User: What surface does this minibinder cover on its target, a sulfotransferase family protein from Roseobacteraceae?

Target: MRDTILTDLAGTGWAIRHSGSAPKRFQVMGERSSGTNFVKRLIDGNTWLGNSEVLGWKHGVPGMLAIPADFTVVCTFRAADAWALSMHAKPWHARPPLQALGFSDFIRAPWDSRIDRPRYFPWAEAPEFRGQPLQADRHPITGAMFRDLFELRAVKMAVLLSFAIRHSSCVFLRMEAVQAAPEAFLADLRAGLALPATDTAYKPVTKRLGAKFKPAVMTRPETPAEMPEADRAWMRERLDLGVEEAMGYTY

Starting binder: MKEILEALKESNKTQGVYALEFANDYRYAIRGGELSKEEKKELFEAIKEKWADTLSEEIEDDLKFFVFN

Predicted complex (target, then binder):
């Protein structure tokens, strides 16, 4: 099961695993900067599926015990090097000291995040949550902060891939592949989920709706245009490189 | 439209995630061309008002896209 998912990810760039009746709802889960808004809008605009956030914060470690039978869980991934650069450029929810680090120190630092604005988080909108640790951004076994950015990636990827053994309706995708061939993805999605046809022409995603990142510090070191070689070597040591390569990412 | 607004008034759900779930319960009416542009605007504002205290920015953006796209 998992091996065929990784093979499809490496091939077309997406894997669709569905049994039973056509789903009615979907929720996109994936890390920050991994195409979650793009994929959400693509599916929402081109299918009858209903977007939902009831399964929890889309970027967090999923904490739900049961998944409703009419849901498809859609898991997004992005290449680790481009993702890490984007995380440094827009370190959503990171505490101020972490936001102030240069890229090399940033990727090596423990991931210290908090509920900076409660209105960003489904189920945690009340003002009293401000400043609290962002629990869905912690290690699901130990409860600790991830030791570095790539431990966060490896653990969250494993949790997302685990949906294949937890639920009867799952989609896994590489952001880059869906961006390159959105209509091919939609065709496979409709066929794989047995979705009804829509009456409308294809609606490309041309704009993003969402909050603008606002830094919590006055000055921030510039994010490199490309990952420095020493940082890439360190990233390779910290990633689950076997899984990364099996799903089609080389570094 | 009258049925949808009546159901909105009768909902006892308080958490903001339910704003989007409510819209999804009526997705064929909203997205299937049964509502005019003005009715969609009225419905969107009514849903926002009902969940104003708990509506997350993410869900508000999703609701806006859902209703008007």
């Amino acid at each position: 099961m998992r091996d065929t998912i990784l093979t499809d990810l490496a091939g077309t760039g997406w894997a669709i695993r569905h049994s039973g009746s056509a789903p009615k709802r979907f929720q996109v889960m994936g890390e920050r900067s991994s195409g979650t808004n793009f994929v959400k809008r693509l599916i929402d605009g081109n299918t009858w599926l209903g977007n939902s956030e009831v399964l929890g914060w889309k970027h967090g470690v999923p904490g739900m015990l049961a998944i409703p039978a009419d849901f498809t869980v859609v898991c997004t991934f992005r290449a680790a090097d481009a993702w890490a650069l984007s995380m440094h450029a827009k370190p959503w929810h990171a505490r101020p000291p972490l936001q102030a680090l240069g890229f090399s120190d940033f990727i090596r630092a423990p991931w210290d995040s908090r509920i900076d604005r409660p209105r960003y988080f489904p189920w945690a909108e009340a003002p009293e949550f401000r400043g609290q640790p962002l629990q869905a951004d912690r290690h699901p076994i130990t409860g600790a902060m991830f030791r570095d950015l790539f431990e966060l990636r490896a653990v969250k990827m494993a949790v997302l891939l685990s949906f294949a053994i937890r639920h009867s309706s799952c989609v896994f995708l590489r952001m880059e592949a869906v961006q390159a061939a959105p209509e091919a993805f939609l065709a496979d999605l409709r066929a794989g989920l047995a979705l009804p046809a829509t009456d409308t022409a294809y609606k490309p995603v041309t704009k993003r709706l969402g909050a603008k990142f606002k830094p919590a510090v006055m000055t921030r070191p510039e994010t490199p245009a490309e990952m420095p070689e020493a940082d890439r070597a360190w990233m390779r040591e910290r990633l689950d490189l076997g899984v990364e390569e099996a799903m089609g990412y080389t570094y | 439209m009258k049925e949808i607004l009546e159901a909105l008034k009768e909902s006892n759900k308080t958490q903001g995630v339910y704003a989007l779930e409510f819209a999804n319960d009526y997705r064929y009416a909203i997205r299937g061309g049964e509502l005019s542009k003005e009715e969609k605007k009225e419905l969107f504002e009514a849903i926002k008002e009902k969940w104003a205290d708990t509506l997350s920015e993410e869900i508000e953006d999703d609701l806006k896209f859902f209703v008007f796209n």

Expert: It covers a charged helix bearing target Lys40, Arg41 and Asp44, loops around Trp48, Glu53 and Trp123, and Arg25 on a strand. The binder's second and fourth helices make most of the contacts. All structures and outcomes here are computed predictions, untested by experiment.

User: What happens with lysine in place of both binder Glu21 and Arg31?

Expert: Both sit on the second helix. Glu21 forms a salt bridge with target Arg25, hydrogen-bonds to Ser52 and touches Val54, while Arg31 holds target Asp44 by side chain and backbone. The modelled interaction gets much weaker, with no reliable placement of the binder. Charge reversal beside Arg25 is a plausible cause, though neither mutation is isolated.

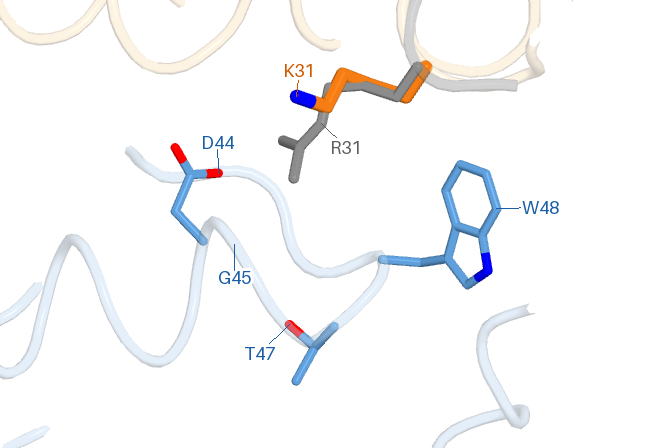
Lysine in place of Arg31, overlaid on the earlier pose near target Asp44 and Trp48, with the old side chain gray, the new orange and target residues blue. The close-ups each come from a single predicted structure, whose polar contacts are dashed; the text counts only contacts that most of the models share.

User: And glutamine in place of Glu21, with leucine in place of Arg31?

Expert: These replace the same partners of target Arg25 and Asp44. The variant is predicted to diminish binding sharply, and its pose is uncertain. Neutral side chains cannot form either salt bridge, which may explain the loss.

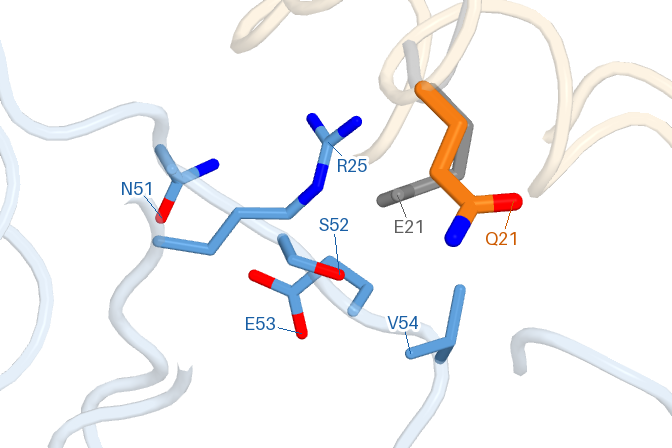
Glutamine in place of Glu21, overlaid on the earlier pose near target Arg25 and Ser52.

User: What about tyrosine in place of Arg27 and glutamate in place of Asp62?

Expert: Arg27 lies against target Trp48 and bonds to its backbone. Asp62, on the fourth helix, pairs with target Lys40 and Arg41 and hydrogen-bonds to Asn51. The modelled interface deteriorates severely. Without a dependable pose, the blame cannot be divided.

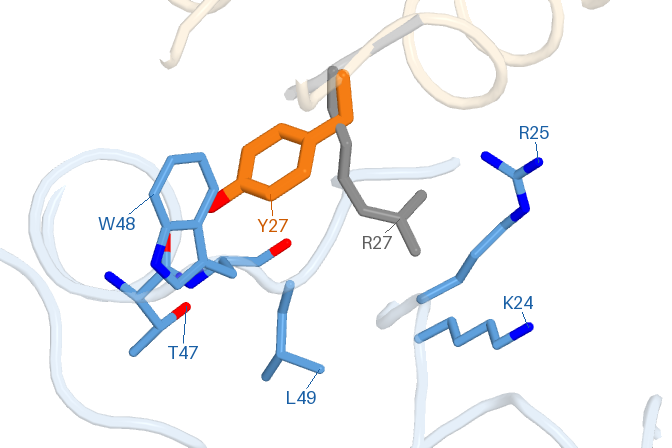
Tyrosine in place of Arg27, overlaid on the earlier pose near target Trp48.

User: Isoleucine in place of Asp62, alone?

Expert: Replacing that partner of target Lys40 and Arg41 is predicted to be highly deleterious. No convincing complex emerges, probably because a hydrocarbon cannot satisfy those positive charges.

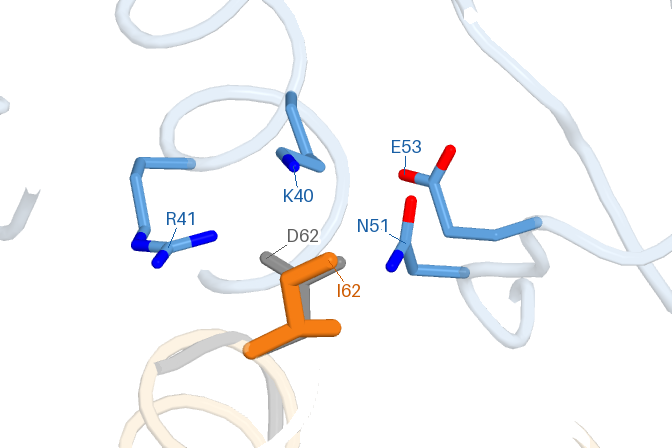
Isoleucine in place of Asp62, overlaid on the earlier pose near target Lys40 and Arg41.

User: Tyrosine in place of both Asp61 and Asp62?

Expert: Asp61 bonds through its backbone to target Arg41, beside the salt bridges of binder Asp62. The modelled interaction becomes far weaker, leaving the pose unresolved. Bulky neutral rings likely suit this basic patch poorly.

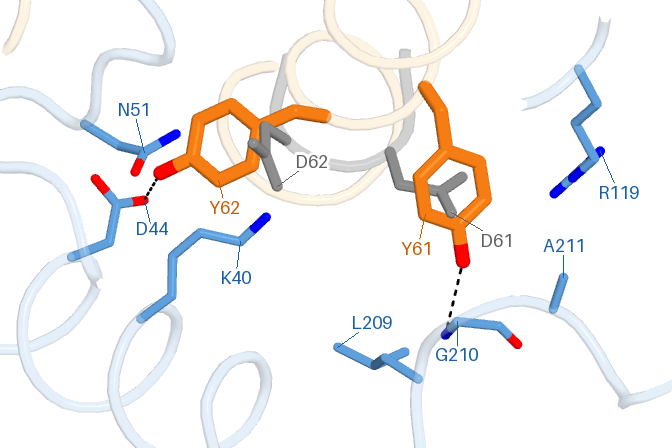
Tyrosines in place of Asp61 and Asp62, with target Lys40, Asp44 and Asn51.

User: Isoleucine in place of Leu55, plus tyrosine in place of Glu58?

Expert: Leu55, in a loop, bonds through its backbone to target Arg119. Binder Glu58 pairs with target Lys40 and Lys58, near the like-charged Glu53. Predicted binding diminishes greatly, with no trustworthy pose. Losing the lysine pairings may contribute.

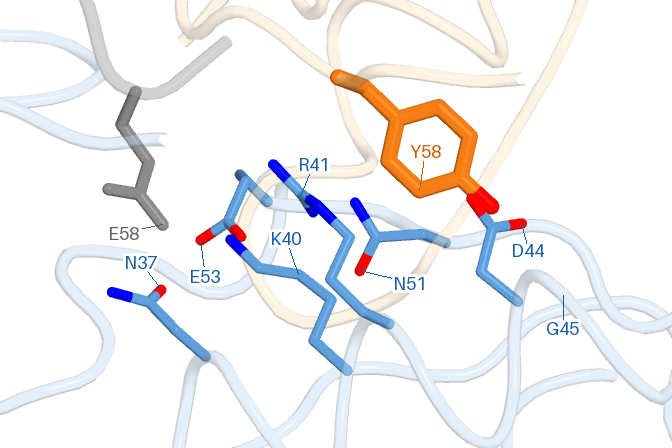
Tyrosine in place of Glu58, overlaid on the earlier pose near target Lys40 and Glu53.

User: Isoleucine in place of Gly32 and tyrosine in place of Phe66?

Expert: Gly32 only grazes target Trp48, and Phe66 target Asp44. The pair is predicted to be strongly deleterious. The binder finds no clear position, which such marginal contacts do not explain.

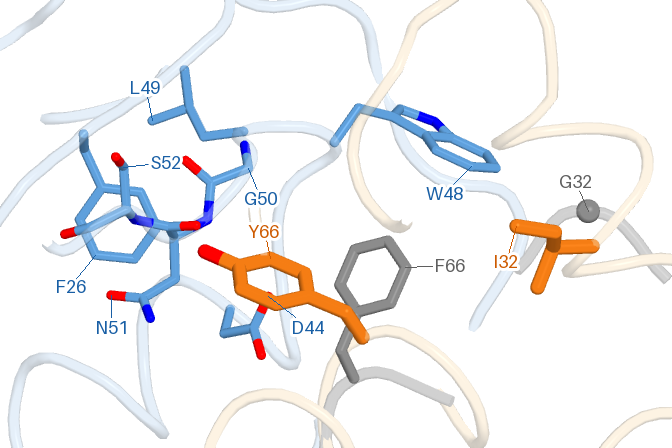
Isoleucine in place of Gly32 and tyrosine in place of Phe66, overlaid on the earlier pose near target Asp44 and Trp48.

User: Glutamate in place of Lys13, with arginine in place of Tyr28?

Expert: Lys13, in a loop, has no lasting target contact, while Tyr28 rests on target Trp48. The modelled interface improves, and this variant replaces the start as the working design. Arg28 also rests on Trp48, and binder Arg31 now sits near the like-charged target Lys203. Arginine can stack favorably on aromatic rings, but either mutation could be responsible.

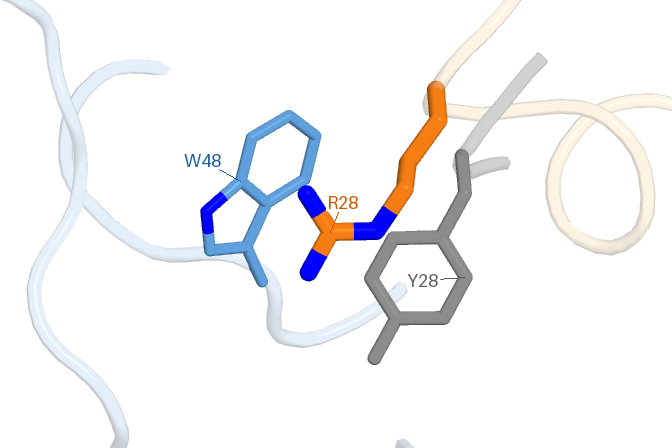
Arginine in place of Tyr28 beside target Trp48.

User: Valine in place of Ser11 and leucine in place of Phe66?

Expert: Loop residue Ser11 makes no consistent contact, and Phe66 skims target Asp44. Together the mutations are predicted to boost binding, so both join the working design. Their own contacts are unchanged, but binder Arg27 now touches target Leu49 and Gly50, and binder Arg31 meets target Trp48 and leaves Lys203. The second helix may seat better.

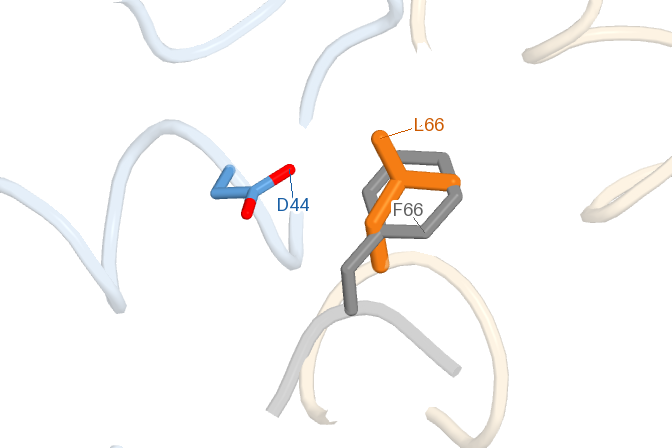
Leucine in place of Phe66 near target Asp44.

User: Proline in place of Leu55, with glutamine in place of Glu58?

Expert: Leu55 bonds to target Arg119, and Glu58 bridges target Lys40 and Lys58. The modelled interaction gets weaker. Pro55 keeps the backbone bond, while Gln58 hydrogen-bonds to target Glu53 but loses the salt bridges. Those may outweigh the relieved repulsion, although proline could also contribute.

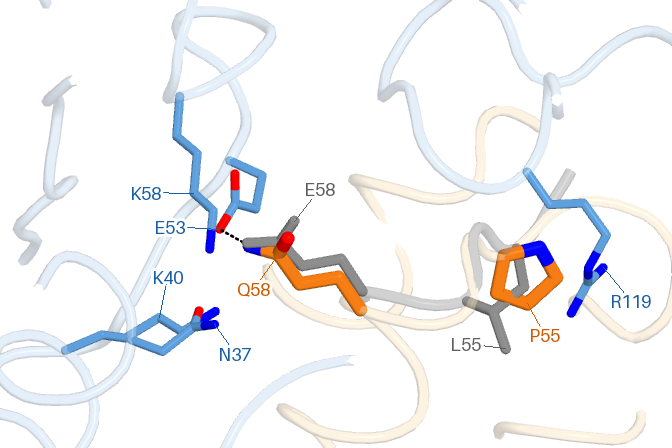
Proline in place of Leu55 and glutamine in place of Glu58, with target Lys40, Glu53, Lys58 and Arg119.

User: Tyrosine in place of Leu66?

Expert: Leu66 scarcely reaches target Asp44. The modelled interface deteriorates sharply. Tyrosine makes no more contact, while binder Asp61 loses its bond to target Arg41 and binder Phe65 leaves target Gly45. Perhaps the large, hydroxyl-bearing ring disturbs the fourth helix.

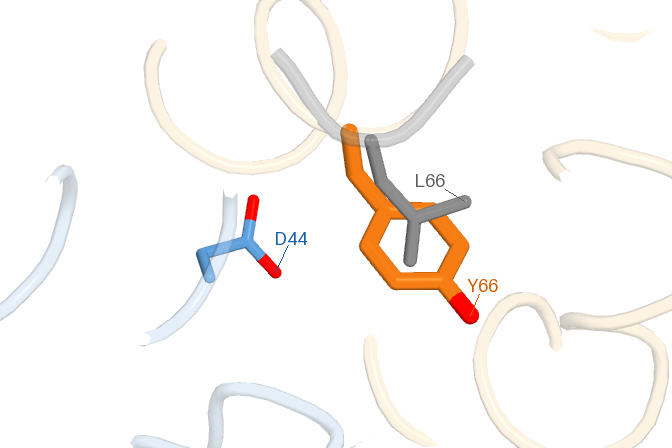
Tyrosine in place of Leu66 near target Asp44.

User: Tyrosine in place of Leu55 and methionine in place of Ile59?

Expert: Leu55 has its backbone bond to target Arg119, and Ile59 lies against target Glu53. This variant is predicted to be deleterious. Tyr55 keeps the bond, but Met59 has no stable contact. That lost packing may matter, despite new contacts from binder Val17 and Asp53 to target Pro122 and Arg119, respectively.

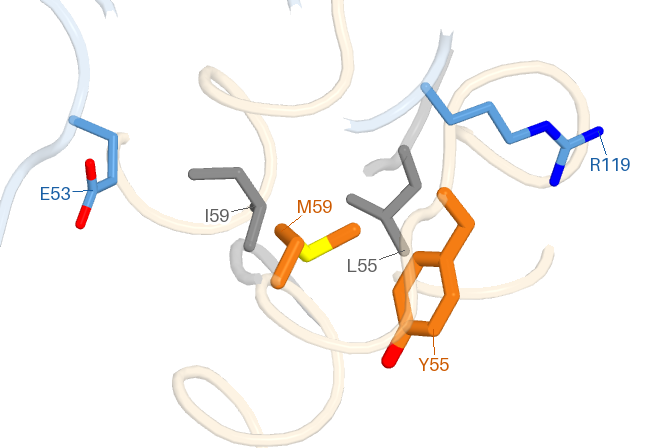
Tyrosine in place of Leu55 and methionine in place of Ile59, with target Glu53 and Arg119.

User: Phenylalanine in place of Val67?

Expert: Val67, on the fourth helix, has no persistent target contact. The modelled interaction gets stronger, and the working design takes the mutation. Phe67 also stays off the target, while binder Val17 gains contact with target Pro122, so the effect is presumably indirect.

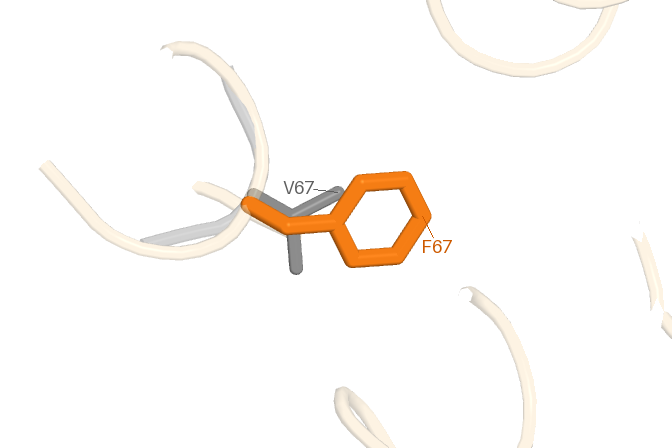
Phenylalanine in place of Val67, with no target residue close enough to draw.

User: Glutamate in place of Asp62, alone?

Expert: Asp62 pairs with target Lys40 and Arg41. The mutation is predicted to diminish binding. Glu62 keeps both bridges and adds a hydrogen bond to target Asn51, but binder Arg27 loses target Gly50. The longer side chain may shift the fit.

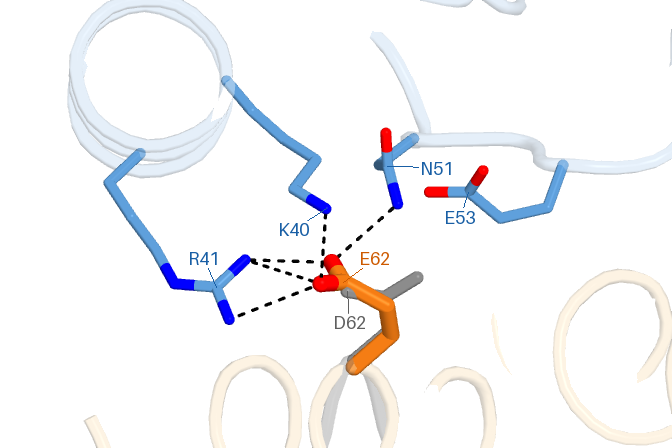
Glutamate in place of Asp62, with target Lys40, Arg41 and Asn51.

User: And just glutamine in place of Glu21?

Expert: Glu21 engages target Arg25, Ser52 and Val54. The modelled interface deteriorates. Gln21 retains only a hydrogen bond to Arg25, which also loses its contacts with binder Asn24 and Asp25. The charge seems to organize this cluster.

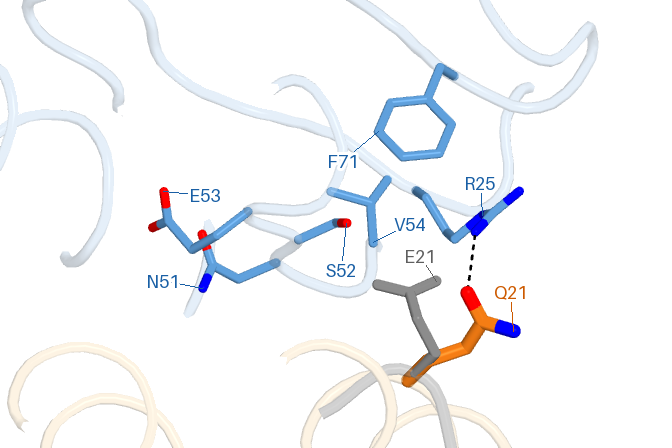
Glutamine in place of Glu21, with target Arg25, Ser52 and Val54.

User: Which design is best overall?

Expert: The working design, with Val11, Glu13, Arg28, Leu66 and Phe67, is predicted to bind far better than the start, with a confidently modelled interface.

Final binder: MKEILEALKEVNETQGVYALEFANDYRRAIRGGELSKEEKKELFEAIKEKWADTLSEEIEDDLKFLFFN

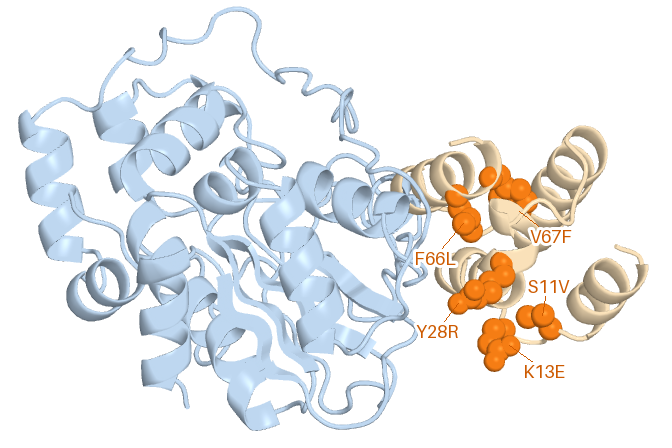
The final complex, with the target pale blue, the binder pale orange and side chains that differ from the start as orange spheres.

User: What does this target want from a binder?

Expert: The predictions favor acids facing its basic residues: glutamate at binder position 21 for target Arg25, the shorter aspartate at 62 for Lys40 and Arg41, and probably glutamate at 58 for Lys40 and Lys58. The favored design sets arginines at 27, 28 and 31 around target Trp48, with 27 and 31 also pairing with Asp44. Binder Val17, Tyr18, Ile59 and Phe65 supply hydrophobic packing, though none was varied alone.

The predicted gains keep the original salt bridges and largely involve peripheral positions, including phenylalanine at 67 and, alongside valine at 11, leucine at 66. The predictions argue against neutralizing the acids at 21 and 62, lengthening Asp62, or putting tyrosine at 66.